The surface of the Flavobacterium gliding motility lipoprotein GldH covered by this 81-residue minibinder was made of strands and neighboring loops, with aromatic side chains lying among charged and polar ones. All structures and effects on binding described here were computed, and none was tested experimentally.

The target sequence was: MKIKISLLFLVLFLLQSCNESAIYRNFDSNFDNNRWPSNDSRTFSFTLEKEENANLVLHFGHIYDFQFESIPLEVNMTYPDGNKETISLDLKVKNEKGEDMADCSGDVCDLYYNLKSNFHFQKGNYKVVITNKFNSAYLPNVLGVGVQIIK

The starting binder was: GESEEERERREEEALREVAREVLAALREYSREDYEVFRAAYQQGMRARQALRLIRDFMAYAPPELAKVLLRKRRELARAMQ

Predicted starting complex, target first:
């Protein structure tokens, strides 16, 4: 009896641990041949129904043992009041030892980077545009790029 | 047996030997693939990463390029065993 109750409690706890209070999550994985062409942009539009304090998180999906230590990205934000912001980012993909910094499960790696931490989001419409600025024809072995708003 | 350091040096040397011919062949047949391989190689791409990238190029290569890429990929793979 007590063992069955403890197992149920453990299962409920695990389910709660998987819910990180994501207000918004979108991951664009539509990359032909796992190639992200240079100057190609991916757009993420969302509406917040109330003000929030949260992290703005960039999600980069790639194949294990990525070829480059970092990748240049440009993030363009449009805020509800119409104000615009450009963030130039050199996204670190490998640490100083040459190891992937992402969370990897087999060949699938997911890298999360806080573009903004504990940011005060206003109510309204947002647009986030992420552009590949790699100085070559394309980035190989890209699985996707996304945006998350995490409390 | 071979130490990890000796293996890494052997693989790096094998990649250096293969890269010259791969770049020459890519330059003739695919400017885009040439630029990507060159960028990766200049940034210290390891032999395992090169095997994967060459395989990806072969998927869309015309027969003449594919033959060169296959031969060089096999050459690199053997040096890594």
């Amino acid at each position: 009896m007590k063992i069955k109750i403890s197992l149920l409690f453990l299962v409920l706890f695990l389910l709660q641990s998987c819910n990180e209070s994501a207000i918004y999550r979108n991951f664009d994985s539509n990359f032909d041949n796992n190639r992200w062409p240079s100057n190609d942009s991916r757009t993420f539009s969302f509406t917040l129904e109330k003000e929030e304090n949260a992290n703005l998180v960039l999600h980069f999906g790639h194949i294990y043992d990525f070829q480059f230590e970092s990748i240049p990205l440009e993030v363009n934000m449009t805020y509800p009041d119409g104000n615009k912001e450009t963030i130039s980012l050199d996204l670190k993909v490998k640490n100083e030892k040459g190891e992937d910094m992402a969370d990897c499960s087999g060949d699938v790696c997911d890298l999360y980077y806080n573009l903004k931490s504990n940011f005060h989001f206003q109510k309204g419409n947002y647009k986030v545009v992420i552009t590949n600025k790699f100085n070559s024809a394309y980035l190989p072995n890209v699985l996707g790029v996304g945006v998350q708003i995490i409390k | 047996g071979e130490s990890e350091e000796e293996r890494e040096r052997r693989e790096e040397e094998a990649l250096r030997e293969v890269a010259r011919e791969v770049l020459a062949a890519l330059r003739e047949y695919s400017r885009e693939d040439y630029e990507v391989f060159r960028a990766a190689y200049q940034q210290g791409m390891r032999a395992r990463q090169a095997l994967r990238l060459i395989r990806d190029f072969m998927a869309y290569a015309p027969p003449e390029l594919a033959k060169v890429l296959l031969r060089k990929r096999r050459e690199l793979a053997r040096a890594m065993q």

From the binder's second helix, D33 formed a salt bridge with target R35 and a hydrogen bond to Y138, V36 rested on Y138 and P140, and A40 and Q43 lay against F68. From its third helix, R48, Q49 and R52 engaged the target stretch from I63 to Q67, L53 met P140, and Y60 reached target N33. Each variant was compared with the parent sequence, meaning the best design up to that point.

The variant carrying Y to H at position 29 was predicted to associate with GldH as readily as the parent sequence, which was retained. Neither ring made a lasting target contact from this first-helix position. Binder R46 gained a hydrogen bond to the backbone of target G98, with no evident benefit.

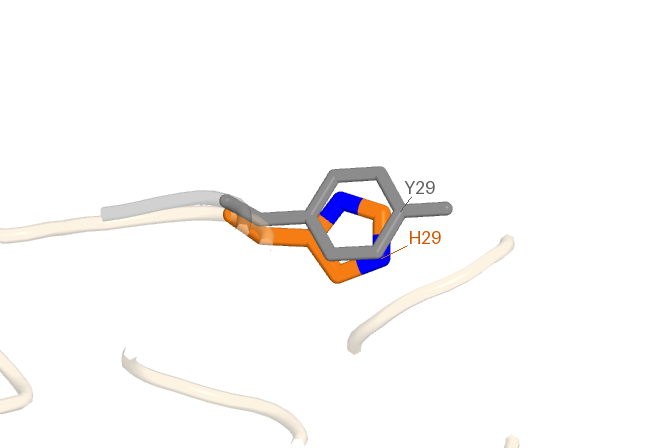
Y to H at position 29, with the old side chain gray and the new one orange; target residues, blue in close-ups, are too distant to appear here. Each close-up shows one of several predicted models, with close polar atoms joined by dashes; the discussion ignores those that don't recur across predictions.

The binder was altered by V to Y at position 36, R to K at 52 and D to Y at 56. Its predicted grip was greatly loosened, and no reliable complex emerged. Tyrosine may have crowded the site that V36 occupied on target Y138 and P140, while lysine may not have reproduced arginine's hydrogen bonds to the Y64 and D65 backbone. The swaps could not be judged separately.

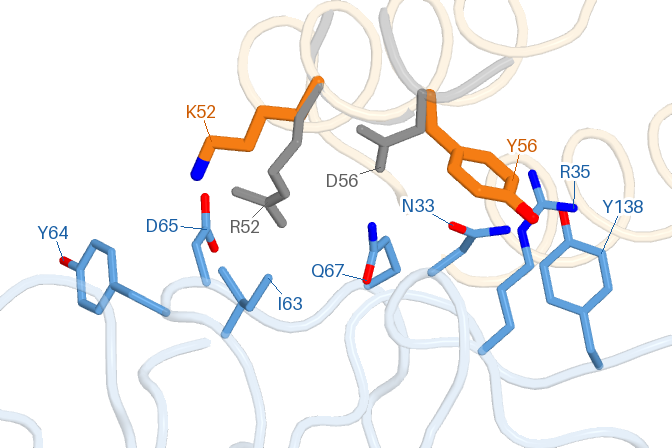
R to K at 52 and D to Y at 56, laid onto the parent pose near target R35, I63, Y64 and D65.

The likely result of E to F at position 32 was a large loss in affinity. The glutamate had leaned on target A137, whereas the phenylalanine variant could not be docked with confidence. This spot on the second helix seemed to suit a rigid aromatic ring poorly.

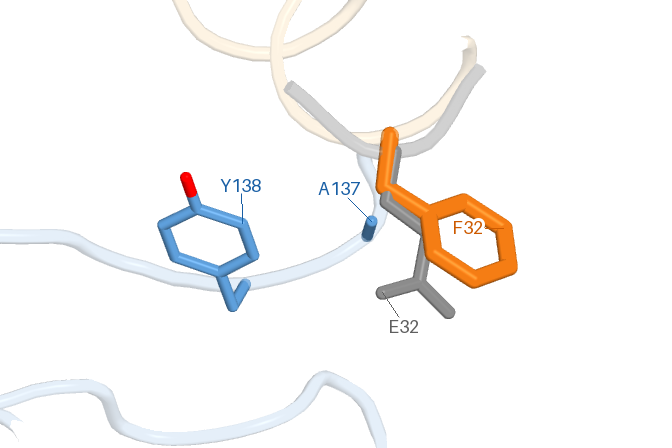
E to F at position 32, beside target A137 and Y138.

When E to A at position 32, Q to E at 42 and Q to S at 43 were made, predicted recognition improved, and this variant became the parent sequence. A32 only grazed target A137 and Y138, E42 stayed clear of the target, and S43 kept the contact with F68. Binder V36 gained a backbone hydrogen bond to S136 and A39 settled on F134, although R52 left I63. Smaller side chains may have let the second helix sit closer, but no swap was isolated.

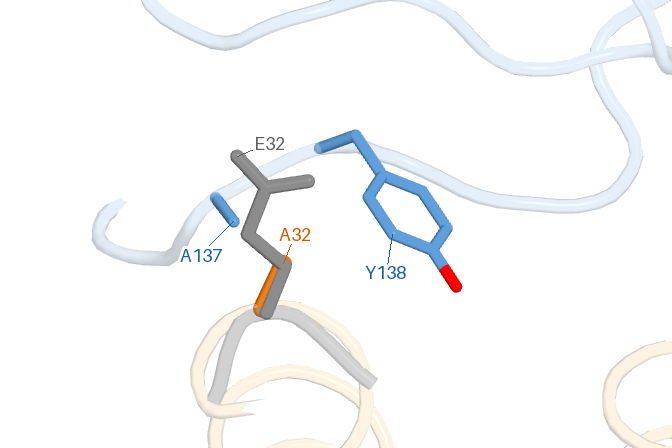
E to A at position 32, beside target A137 and Y138.

With D to S at position 56, the binder was predicted to grip less well, and the swap was dropped. Both side chains merely brushed target R35 and N141 from the third helix. The losses lay elsewhere, as binder A39 left F134 and R52 lost its hydrogen bond to the D65 backbone, suggesting a small shift in seating.

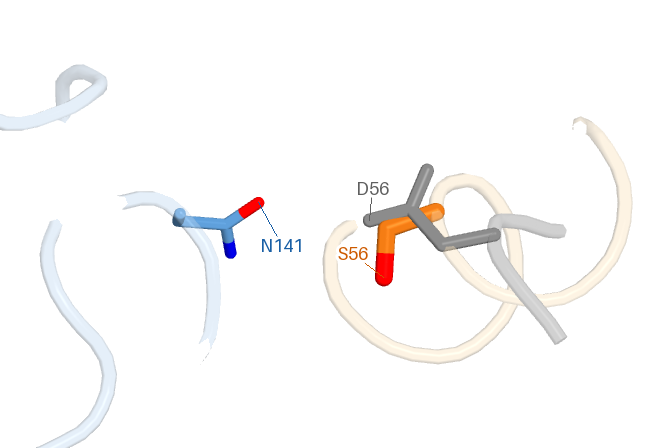
D to S at position 56, near target N141.

Against the parent sequence, the variant with D to Y at position 33 roughly tied on predicted affinity and was not adopted. The salt bridge to target R35 and the hydrogen bond to Y138 vanished, and the tyrosine found no stable partner. Because the binder took a different pose, the tie did not show that aspartate was dispensable in the original one.

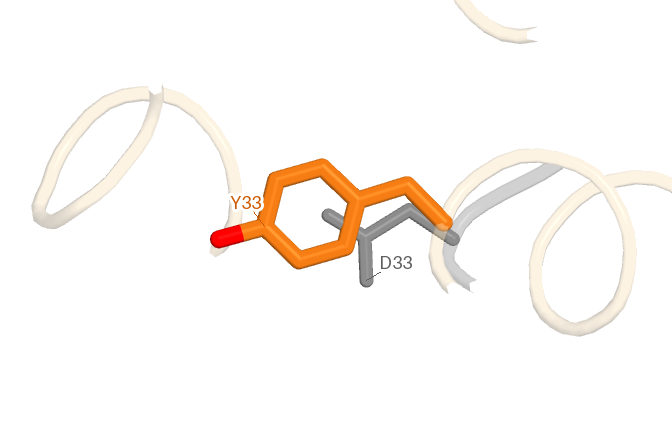
D to Y at position 33, with the old binder laid onto the new pose and no target residue close enough to draw.

A variant combining V to I at position 36, M to W at 45 and L to F at 53 was predicted to associate far less readily, with no dependable pose. All three swaps added bulk. Binder V36 and L53 had both rested on target P140, so that shared patch may have been overfilled, while M45, in a loop, had only skimmed Q67.

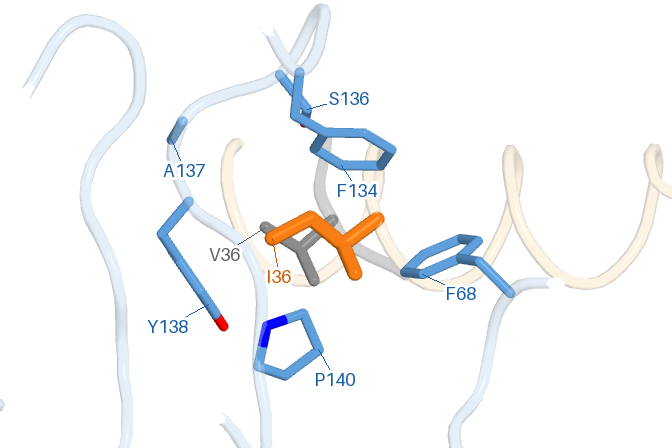
V to I at position 36, among target F68, F134, Y138 and P140.

The swaps D to E at position 33, V to T at 36 and S to E at 43 sharply loosened the predicted grip and left the binder's placement unresolved. E33 kept the charge facing target R35 but lengthened its reach, T36 brought a hydroxyl to the ring surfaces of Y138 and P140, and E43 put a charge beside F68. Any of these could have been responsible.

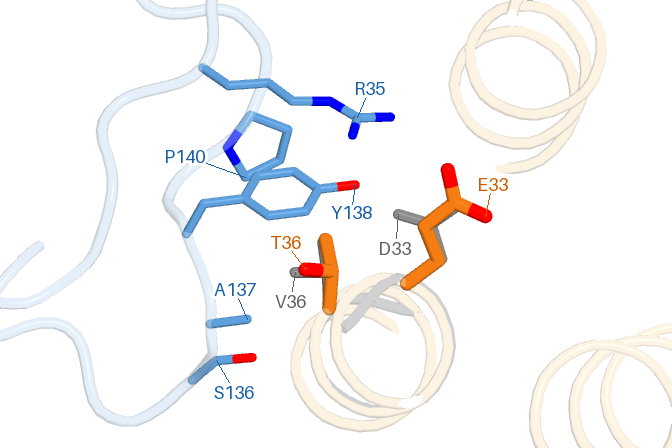
V to T at 36 and D to E at 33, laid onto the parent pose near target R35, Y138 and P140.

For D to E at position 33, R to M at 52 and L to I at 53, the estimate was a steep fall in affinity, without a credible complex. Methionine could not donate arginine's hydrogen bonds to the backbone of target Y64 and D65, and isoleucine changed the shape offered to P140. The longer acid at 33 again had no separate test.

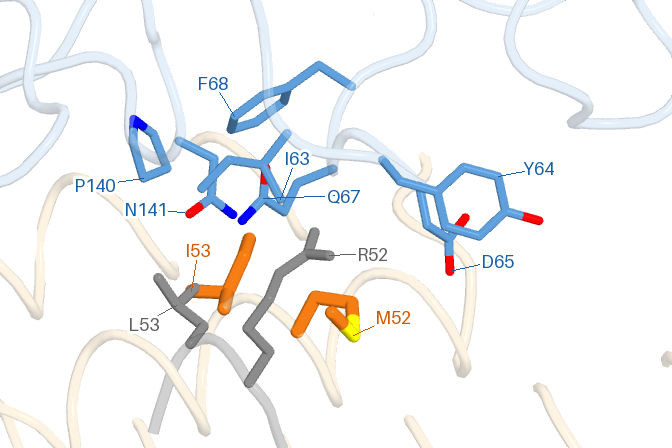
R to M at 52 and L to I at 53, near target Y64, D65 and P140.

Once Y to H at position 29, Q to G at 49 and F to L at 57 were introduced, modeled recognition improved, and all three passed into the parent sequence. H29 remained off the interface, and L57, like the phenylalanine, scarcely reached target R35 and Y138. Q49 had hydrogen-bonded to D65 and F66, whereas G49 made a backbone hydrogen bond to Q67.

Removing that side chain may have let the target loop approach, since binder A40 and M45 now pressed on Q67 and R48 on D65, though the credit could not be assigned to glycine alone. The gain came despite the loss of the backbone bonds from binder E35 and V36 to S136, and of the contact between A39 and F134.

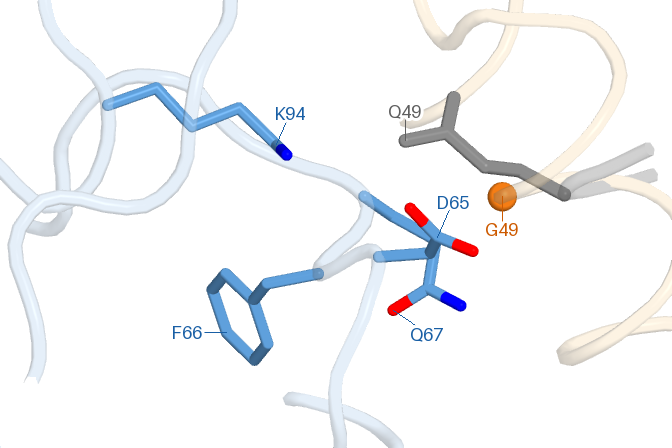
Q to G at position 49, beside target D65, F66 and Q67.

With A to W at position 39, the binder was expected to grip far worse, and alanine was kept. The alanine had hardly reached target F68 and F134, and tryptophan lay against both. These added aromatic contacts did not explain the loss, although accommodating so large a ring may have strained the fit.

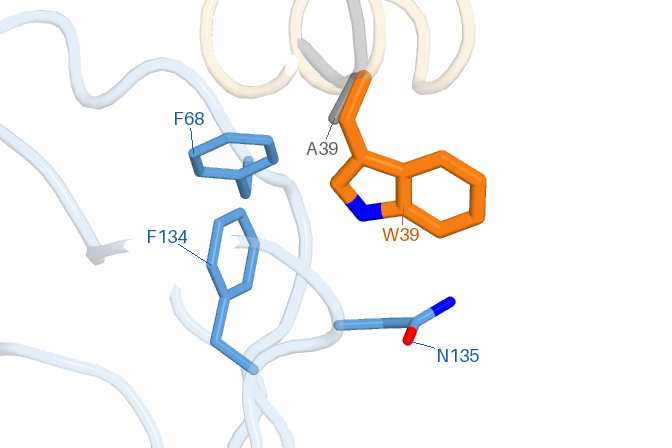
A to W at position 39, near target F68, F134 and N135.

Against the current parent sequence, D to S at position 56 won on predicted affinity and was carried forward. Here the aspartate had formed a salt bridge with target R35, while serine only grazed R35, P140 and N141. Binder G49 lost its bond to Q67, but A39 regained F134 and R46 settled against G98. The same swap had been unfavorable earlier, so its value apparently depended on how the rest of the binder was seated.

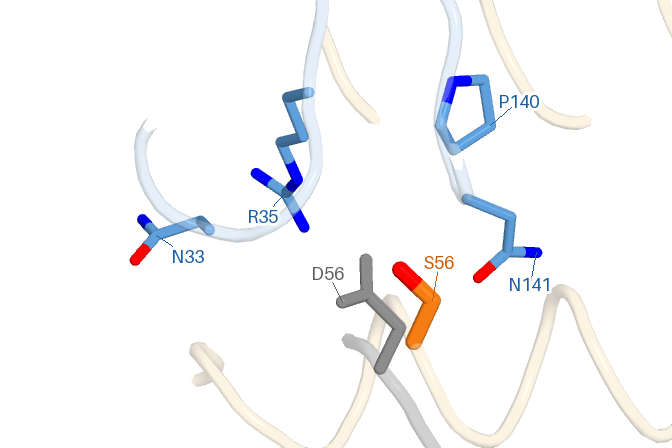
D to S at position 56, near target N33, R35, P140 and N141.

The variant bearing S to R at position 56 was predicted to associate much less readily. Arginine reached a hydrogen bond to target N34, and the bond from binder G49 to Q67 returned, but A39 left F134, R46 left G98, and R52 released the Y64 backbone. A long positive side chain near target R35 plausibly displaced the binder.

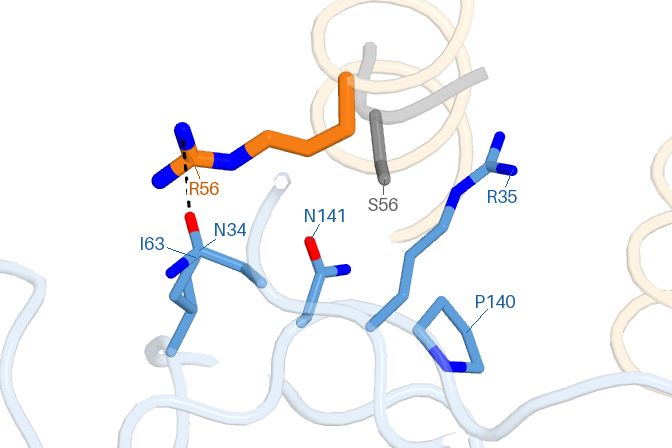
S to R at position 56, near target N34, R35 and N141.

The binder was changed by A to S at position 32, M to D at 45 and Y to F at 60, and its computed grip slackened greatly. S32 and D45 held no persistent contacts, and F60 left target N33, only brushing R35. Binder L53 also came away from Q67, A39 from F134 and R46 from G98. A short, charged aspartate probably replaced methionine poorly against Q67, though the other swaps may have contributed.

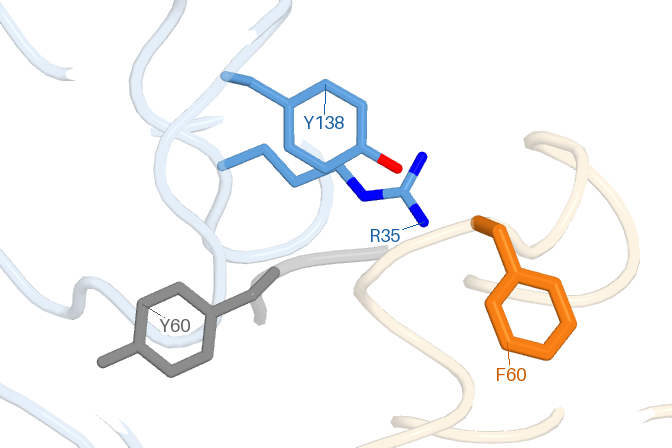
Y to F at position 60, near target R35 and Y138, with the old binder laid onto the new pose.

The probable effect of A to E at position 32, S to D at 56 and Y to F at 60 was a large drop in affinity. E32 lay on target A137, D56 skimmed R35 and N141, and F60 kept the contact with N33. Although binder G49 recovered its bond to Q67, the contacts with F134 and G98 again disappeared. Two swaps reversed earlier adopted changes, so the missing tyrosine hydroxyl could not be singled out.

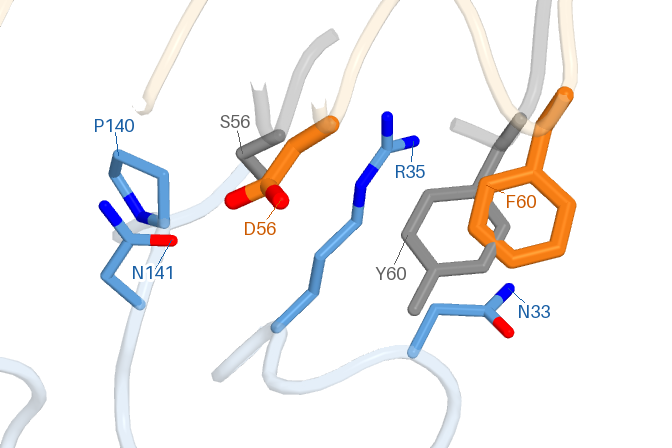
S to D at 56 and Y to F at 60, near target N33, R35, P140 and N141.

When D to N at position 33, R to L at 46 and L to F at 57 were made, predicted recognition deteriorated severely, and no trustworthy pose was found. Asparagine lacked the charge to pair with target R35, and leucine lacked the polar group to replace the loop arginine's hydrogen bond to the E96 backbone. These seemed likelier causes than restoring F57, which earlier parents had tolerated.

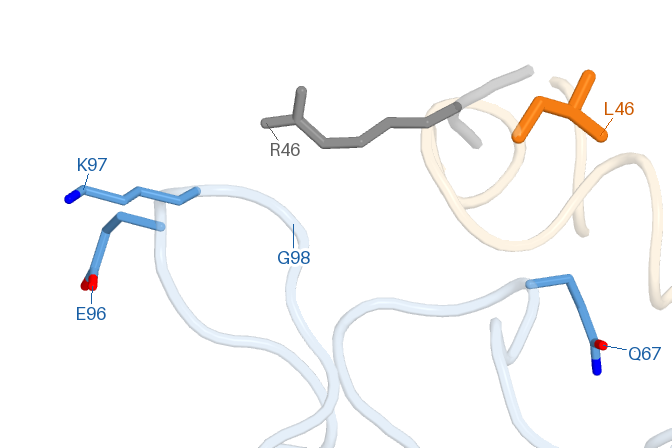
R to L at position 46, laid onto the parent pose near target E96, K97 and G98.

With V to Q at position 36, S to I at 43 and R to Y at 48, the modeled grip was far poorer and the binding mode uncertain. Glutamine brought a polar amide to target Y138 and P140, isoleucine added bulk near F68, and tyrosine could not form the salt bridge to D65. Their individual costs remained unknown.

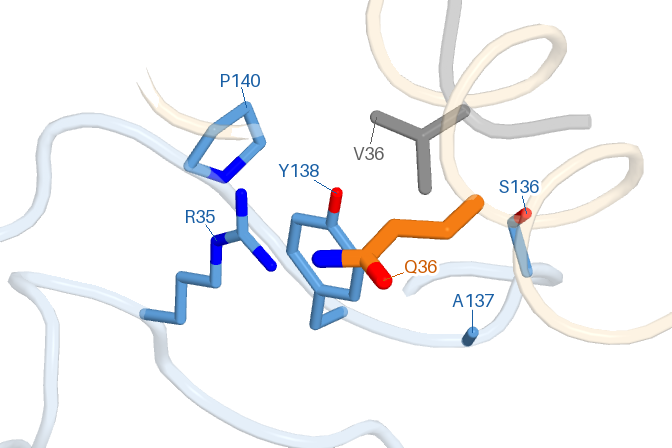
V to Q at position 36, laid onto the parent pose near target Y138 and P140.

Relative to the parent sequence, V to A at position 36, S to D at 43 and L to I at 57 lost heavily on predicted affinity, yielding no convincing complex. Alanine would have covered less of target Y138 and P140, and aspartate placed a charge near F68, while position 57 had been peripheral. Every replacement of V36 had accompanied a large loss, though always alongside other swaps.

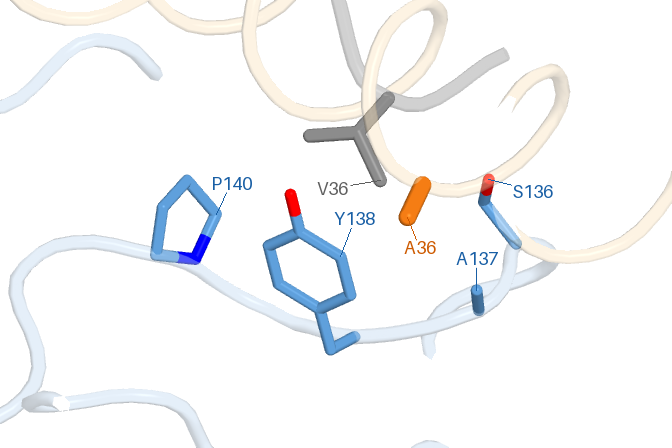
V to A at position 36, laid onto the parent pose near target Y138 and P140.

A variant with A to L at position 32, A to I at 40 and R to K at 48 was predicted to associate far less readily and could not be placed reliably. The larger side chains may have crowded target A137, Q67 and F68. Lysine preserved the charge facing D65, though perhaps not the geometry of arginine's contact.

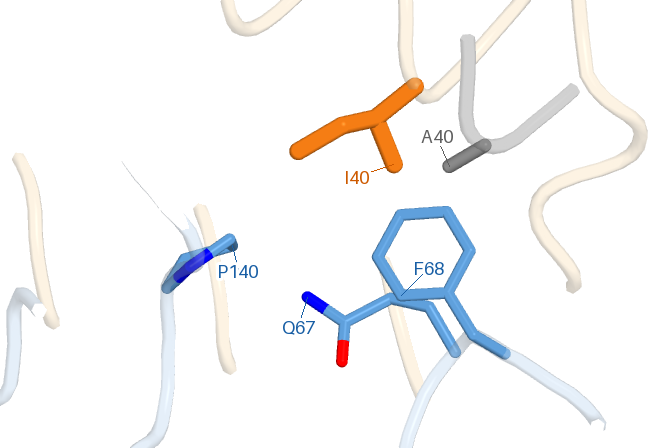
A to I at position 40, near target Q67, F68 and P140.

The best design overall carried H29, A32, E42, S43, G49, S56 and L57. It was predicted to bind far better than the starting binder, with a confidently modeled interface.

Its sequence was: GESEEERERREEEALREVAREVLAALREHSRADYEVFRAAYESGMRARGALRLIRSLMAYAPPELAKVLLRKRRELARAMQ

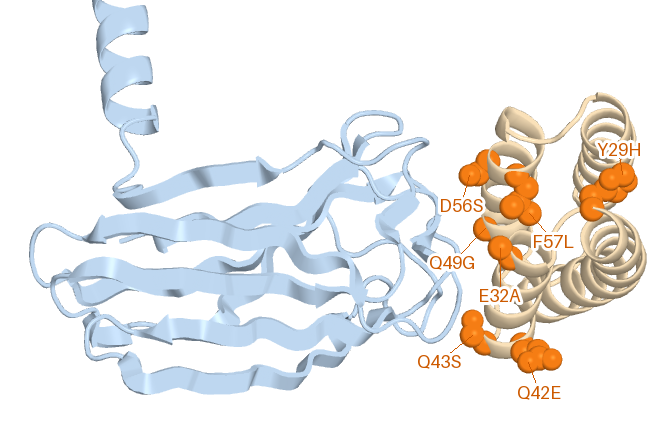
The whole final complex, with the target pale blue, the binder pale orange and side chains differing from the start as orange spheres.

Taken together, the predictions favored a compact nonpolar center, with binder V36 on target Y138 and P140, L53 on Q67 and P140, and alanines at 39 and 40 against F134, Q67 and F68. Around it, they favored aspartate at 33 for target R35 and Y138, methionine at 45 for Q67, and tyrosine at 60 for target N33. Arginines served the loops, with R46 at the E96 backbone and G98, R48 paired with D65, and R52 bonded to the Y64 backbone and paired with D107. Most of these preferences were inferred from combined swaps.

Small residues were favored at 32, 43, 49 and, in the later background, 56. The clearest things to avoid were large aromatic rings at 32 and 39 and arginine at 56, each predicted to be very costly alone. On this surface, the models favored keeping the charged anchors and trimming the side chains near them over adding bulk to gain contacts.